# Fitting a nanobody to a tetratricopeptide repeat protein

The starting design was a 125-residue nanobody with no reliably predicted position on its target, a tetratricopeptide repeat protein from Bacillota. The target sequence may represent just one domain of that protein.

Target: MEVDPPDWWKRWQLRMLKRWPMEPRKKIKRIMLLGDEYAQHGEEELAQECYRLSLEIAEESRAVHLRKKLEQRFQP

Starting nanobody: QVQLVESGGGSVQAGGSLRLSCAASGQTSNILVMGWFRQAPGKEREGVAALSLKVDSTYYADSVKGRFTVSLDNAKNTVYLQMNSLKPEDTALYYCAALVFYEGGGNTARTTLYWGQGTQVTVSA

In silico complex, binder last:
Amino acid sequence: MEVDPPDWWKRWQLRMLKRWPMEPRKKIKRIMLLGDEYAQHGEEELAQECYRLSLEIAEESRAVHLRKKLEQRFQP
Amino acid sequence: QVQLVESGGGSVQAGGSLRLSCAASGQTSNILVMGWFRQAPGKEREGVAALSLKVDSTYYADSVKGRFTVSLDNAKNTVYLQMNSLKPEDTALYYCAALVFYEGGGNTARTTLYWGQGTQVTVSA
């Protein structure tokens, strides 16, 4: 049965996704898209956490192009 | 789709041990986390223990730390919950869960949590 995960699991999952051994640009894009899904479904706190995490990864990996895309998603 | 099958539940007296198993099948390559939840009568479902399949990281609820151990047999896509020093308060329906990451067409992504049917654990005083 498919069920939407509870908030504490989603937040724990984000901490694990940062450490996931995959190419940084791909990881950033996956987490950004996850954030967009949360935002579309009204989970604004989780969406912002996704974008913040993606920005941390982009800064650490010097992914300048993706940084600009992330900045557009943060709430003014 | 991912299917989860729990086994190993049963009745024991306080202080006893049980080992739960959860086998995953189907599209298992995108599973990020597997873990265990439980629901006692009249209570909300709560997280018990979880293990990341991608990094060396585990989670335990405070109430089970030191008594429960989660582990993975990667070759069988099976997660285990070893429950020691069981208490009557551990009585619950125990569910296996798997967190799966999906990428959709049109540049979308989501995570989905799959649940097993549950296995009953009963601990007598």

Nothing was measured in a lab: the structures were predicted, and each effect was judged by a computed score. Residues are numbered sequentially along each chain, without an antibody numbering scheme.

## Along the CDR3 loop

The first variant, Y114S in the nanobody's CDR3 loop, scored about level with the start and was not kept. Neither the aromatic tyrosine nor the small serine gave a dependable pose, so there were no contacts to compare.

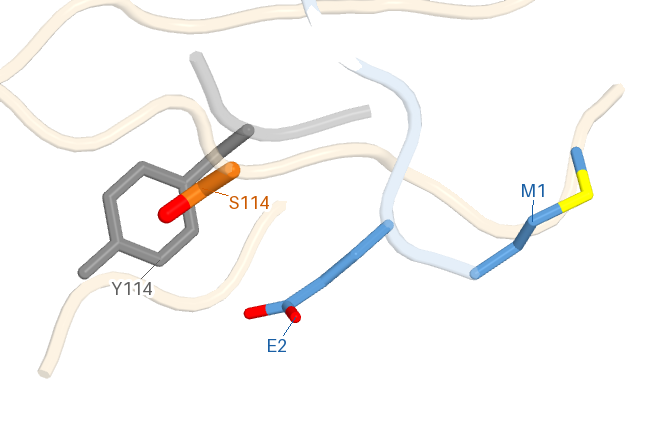
Y114S near target Met1 and Glu2, with the old side chain in gray, the new one in orange and target residues in blue. Here and below, any dashes link polar atoms that lie close in one sampled model; a bond that most other predictions lack is treated as absent in the text.

T111I was inferior to the starting design by the score. It replaced a hydroxyl-bearing side chain with a purely hydrocarbon one, but with both poses uncertain, the loss could not be traced to a contact.

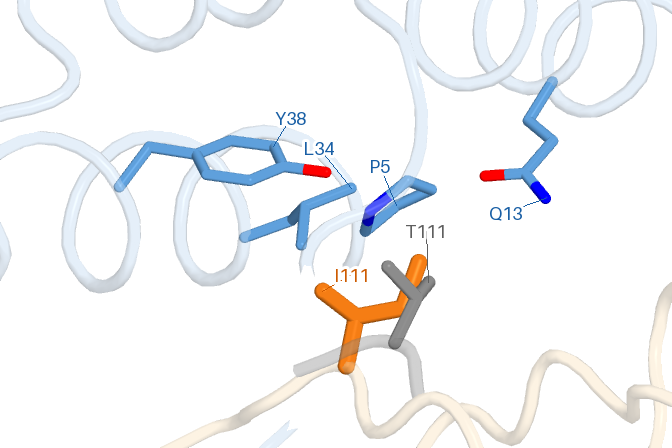
T111I with target Pro5, Gln13, Leu34 and Tyr38.

A109F, which put a bulky aromatic side chain in place of a methyl group, also proved inferior. The nanobody still had no settled position, leaving the cause unclear.

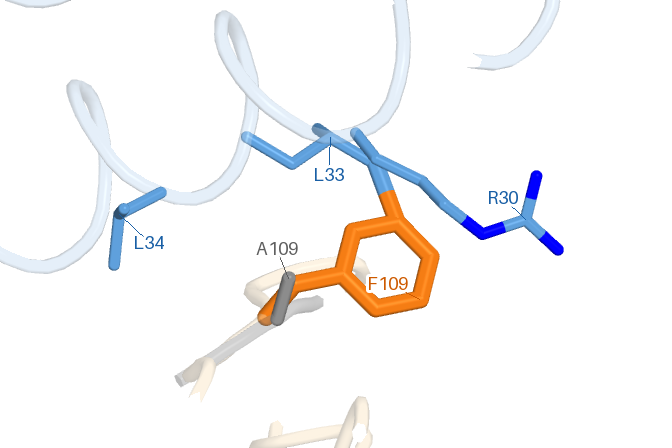
A109F with target Arg30, Leu33 and Leu34.

With F101L, the score was again inferior to that of the start, which remained the best design so far. The aromatic ring may have offered something that leucine could not, though neither pose was trustworthy enough to show what.

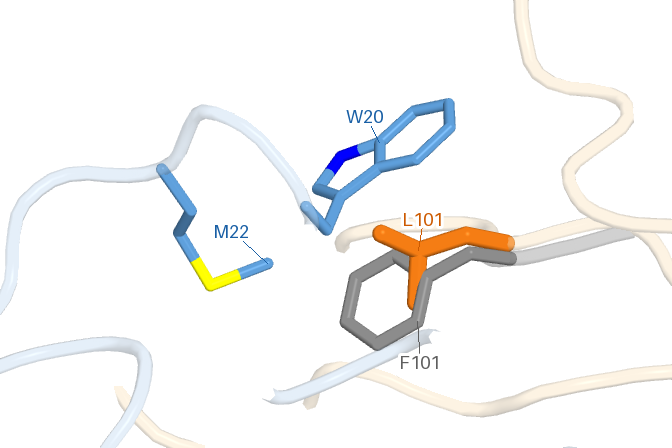
F101L near target Trp20 and Met22, with the old binder laid onto the new pose.

## CDR1 and the base of CDR3

V33I, in CDR1, was superior by the score and became the best design so far. The nanobody now took a well-defined pose, with its Ile33 resting against Trp9, Trp12 and Gln13 on one face of a target helix. Isoleucine is one carbon larger than valine, and that extra reach plausibly improved the fit against the two broad tryptophan rings.

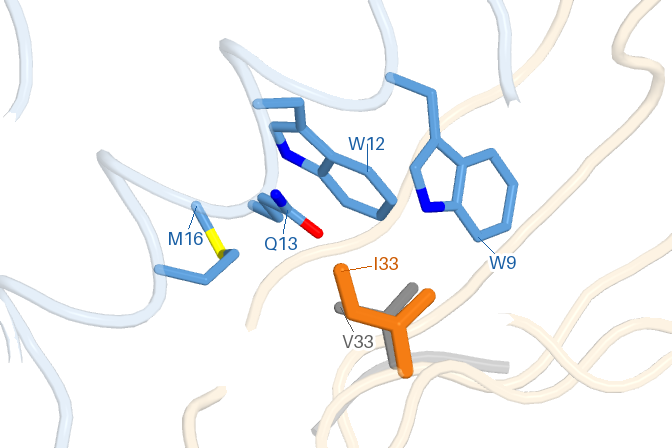
V33I with target Trp9, Trp12, Gln13 and Met16.

Adding L99S at the base of CDR3 gave a far superior score, and the mutation was carried forward. The binder's Leu99 had simply leaned on target Gln13, whereas Ser99 hydrogen-bonded to both Trp9 and Gln13 and also packed against Trp9. A small hydroxyl group seems well suited to this spot, where the tryptophan ring NH and the glutamine amide offer polar partners. The gain came even though binder Ala50 lost contact with target Trp9, and binder Asp56 lost a backbone hydrogen bond to target Arg19.

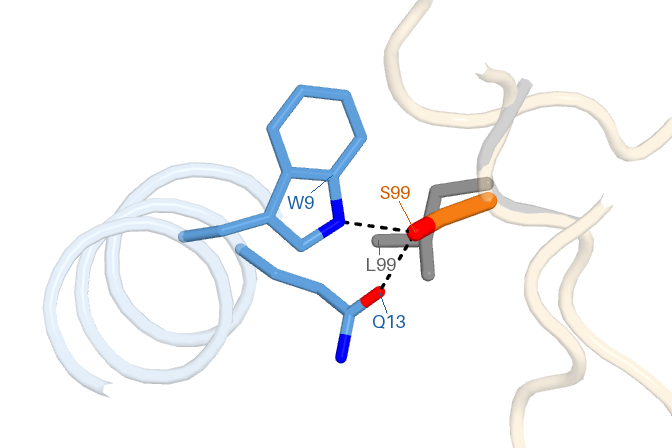
L99S with target Trp9 and Gln13.

## The middle of CDR3

E103D made no real difference to the score, so glutamate stayed. Both acids lay against target Arg30 and formed a salt bridge with it, suggesting that this pairing tolerated a shorter side chain. Nearby, binder Gly106 gained a backbone hydrogen bond to target Lys29 and binder Ala109 met target Leu34, while binder Asn107 slipped off target Leu33.

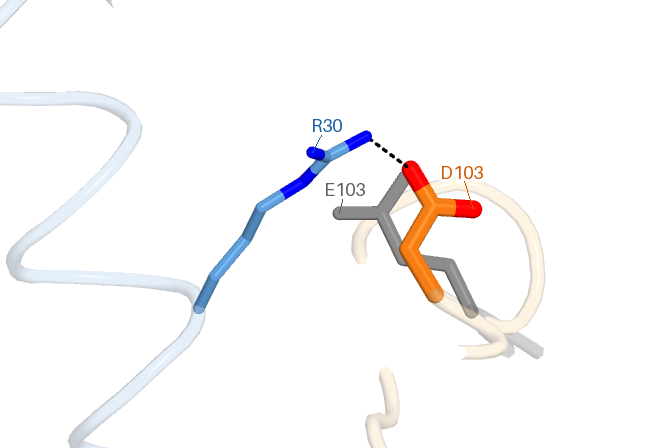
E103D with target Arg30.

## CDR2 and its neighbors

Y59R, in CDR2, scored on a par with the best design so far and was not adopted. Arginine covered target Trp8 and Trp12, as tyrosine had, probably because its long chain and flat charged tip can also lie along aromatic rings. Binder Ala50 regained target Trp9, while binder Phe37 and Phe101 lost target Trp8 and Trp20, respectively.

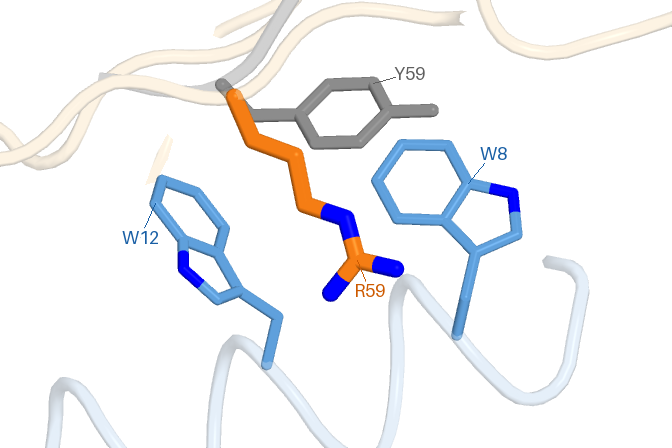
Y59R with target Trp8 and Trp12.

The next variant combined L32I in CDR1 with K54L in CDR2 and came out superior, so both mutations joined V33I and L99S. Binder Leu32 had touched target Leu17 and Trp20, and Ile32 touched Gln13 and Leu17 instead. Binder Lys54 had reached only target Trp20, but Leu54 spread across Met16, Leu17 and Trp20, although binder Ile33 gave up a contact with Met16. Trading a charged side chain for leucine makes chemical sense on such a greasy patch, but neither mutation was tested alone, so the credit belongs to the pair.

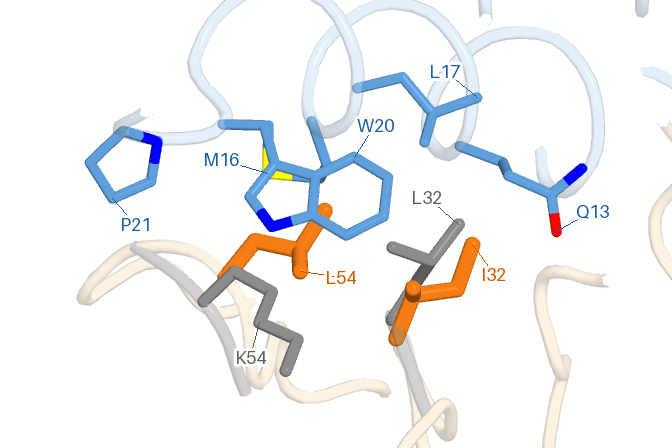
K54L and L32I with target Gln13, Met16, Leu17, Trp20 and Pro21.

S57W was inferior to this new best design and was dropped. The binder's Ser57 had touched only target Met16, while the tryptophan reached Trp12, Arg15, Met16 and Arg19. Binder Ile32 and Ile33 also picked up Met16, but Ile32 and Leu54 both came away from target Leu17. The large ring may have shifted the loops out of a better arrangement, a reminder that touching more residues need not improve a design.

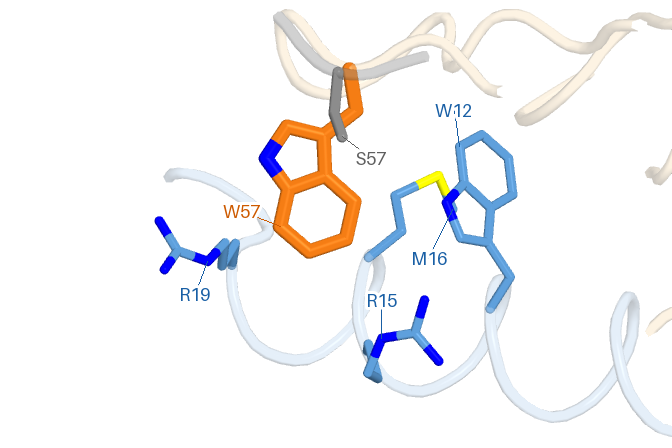
S57W with target Trp12, Arg15, Met16 and Arg19.

Together, S52F in CDR2 and T111W in CDR3 were far inferior by the score. Binder Phe52 added target Trp12 to the Met16 contact that serine had made. Binder Trp111 still lay on target Gln13 and Leu34 and added Leu17, but threonine's hydrogen bond to Gln13 was gone. Other packing shifted too: binder Ile32 left target Gln13 and Leu17 for Trp20, and binder Leu54 traded target Met16 for Pro21. Crowding, the missing hydrogen bond or both could have been responsible, and the two mutations' effects could not be separated.

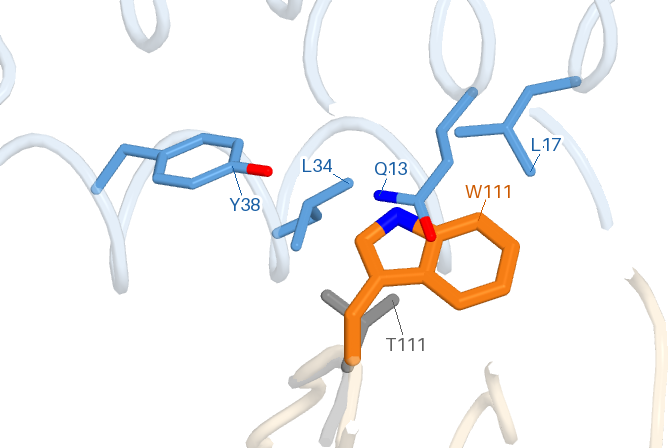
T111W with target Gln13, Leu17, Leu34 and Tyr38.

## Around target Trp9 and Trp12

S99G was far inferior to the best design so far, and serine was retained. With no side chain, binder Gly99 only grazed target Trp9 and Gln13 and made neither of serine's hydrogen bonds. Elsewhere, a hydrogen bond to the backbone of target Val3 passed from binder Trp115 to Leu113, and binder Val55 and Thr112 picked up target Met16 and Glu2, respectively. Since serine beat both the larger leucine and the smaller glycine, its hydroxyl probably mattered beyond simply making room.

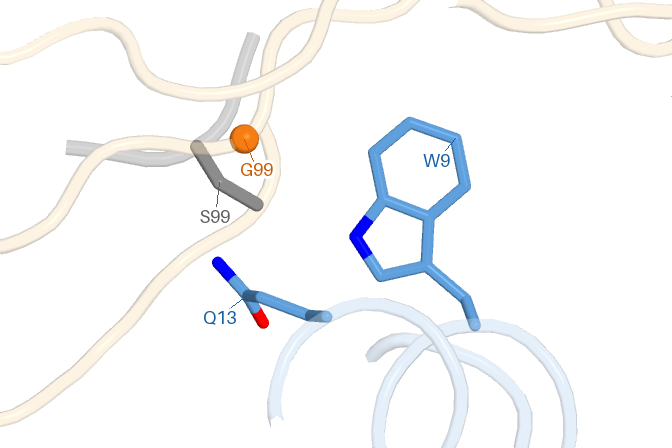
S99G with target Trp9 and Gln13.

T58F, in CDR2, left the score essentially unchanged and was not kept. Threonine and phenylalanine each made only glancing contact with target Trp12, so the added ring apparently found little to do.

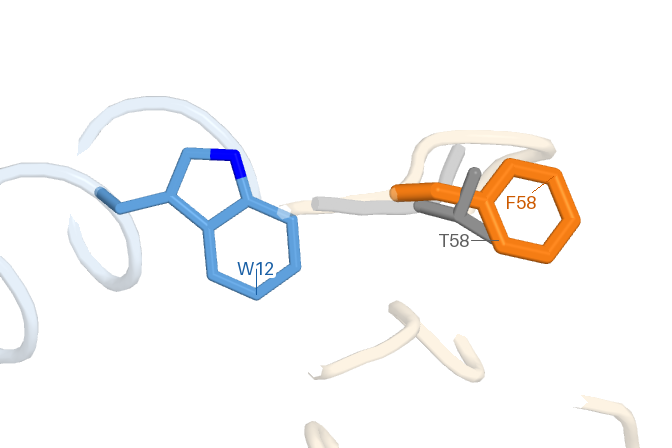
T58F with target Trp12.

L51V was likewise neutral, and leucine stayed. This CDR2 position hardly reached target Trp12 with either side chain. Its neighbor, binder Ala50, gained a contact with target Trp9, to no evident benefit.

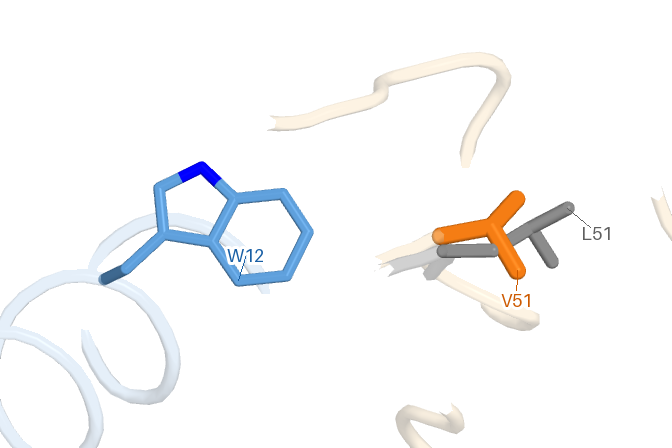
L51V with target Trp12.

## Between target Trp20 and Arg30

By the score, F101Y in CDR3 was inferior to the best design so far. Binder Phe101 had nestled against target Leu17, Trp20 and Arg30. Tyrosine kept the latter two but lost Leu17, and binder Glu103 stopped packing against Arg30. The added hydroxyl may have nudged the ring away from the hydrophobic part of the site.

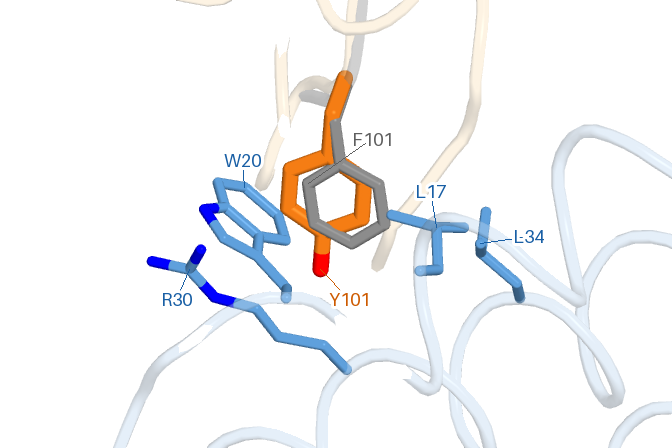
F101Y with target Leu17, Trp20, Arg30 and Leu34.

F101Q was far inferior. With a flexible, polar amide replacing the ring that had spanned target Leu17, Trp20 and Arg30, the nanobody could no longer be placed reliably. Taken with the tyrosine result and the earlier leucine one, this suggested a need for a side chain that was both aromatic and nonpolar.

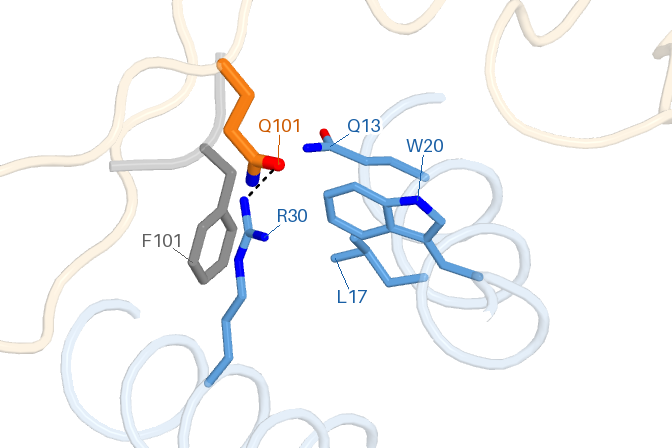
F101Q with target Gln13, Leu17, Trp20 and Arg30.

## The whole interface

The best design overall carried L32I, V33I, K54L and L99S. It was far superior to the start by the score, and its interface was predicted with confidence.

Final nanobody: QVQLVESGGGSVQAGGSLRLSCAASGQTSNIIIMGWFRQAPGKEREGVAALSLLVDSTYYADSVKGRFTVSLDNAKNTVYLQMNSLKPEDTALYYCAASVFYEGGGNTARTTLYWGQGTQVTVSA

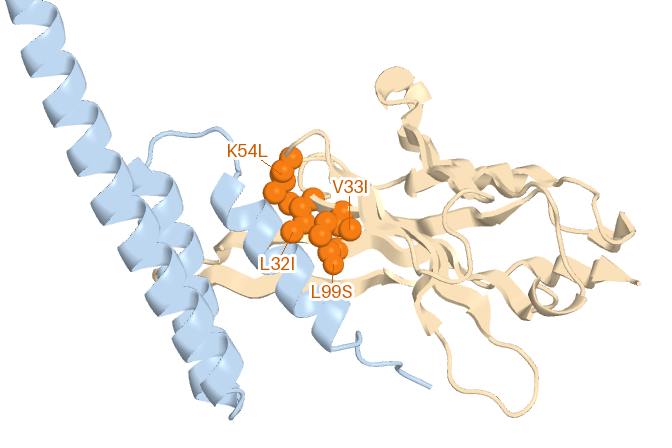
The final complex, with the target in pale blue, the binder in pale orange and side chains that differ from the start as orange spheres.

The predictions favored a binder that covered the target's Trp9, Trp12, Met16, Leu17 and Trp20 with well-fitted hydrophobic side chains: isoleucine at binder position 33, phenylalanine at 101, and Ile32 with Leu54 as a pair. Within that surface, they favored a small hydroxyl at position 99, hydrogen-bonding to target Trp9 and Gln13. Binder Thr111 also hydrogen-bonded to Gln13, and both variants that replaced it were inferior.

Either acid served at binder position 103 opposite target Arg30, and positions 51, 58 and 59 tolerated the substitutions tried. The predictions argued against removing the hydroxyl at 99, replacing Phe101 with an aliphatic or more polar residue, and adding large aromatic rings at 57, at 52 and 111 together or, in the starting design, at 109.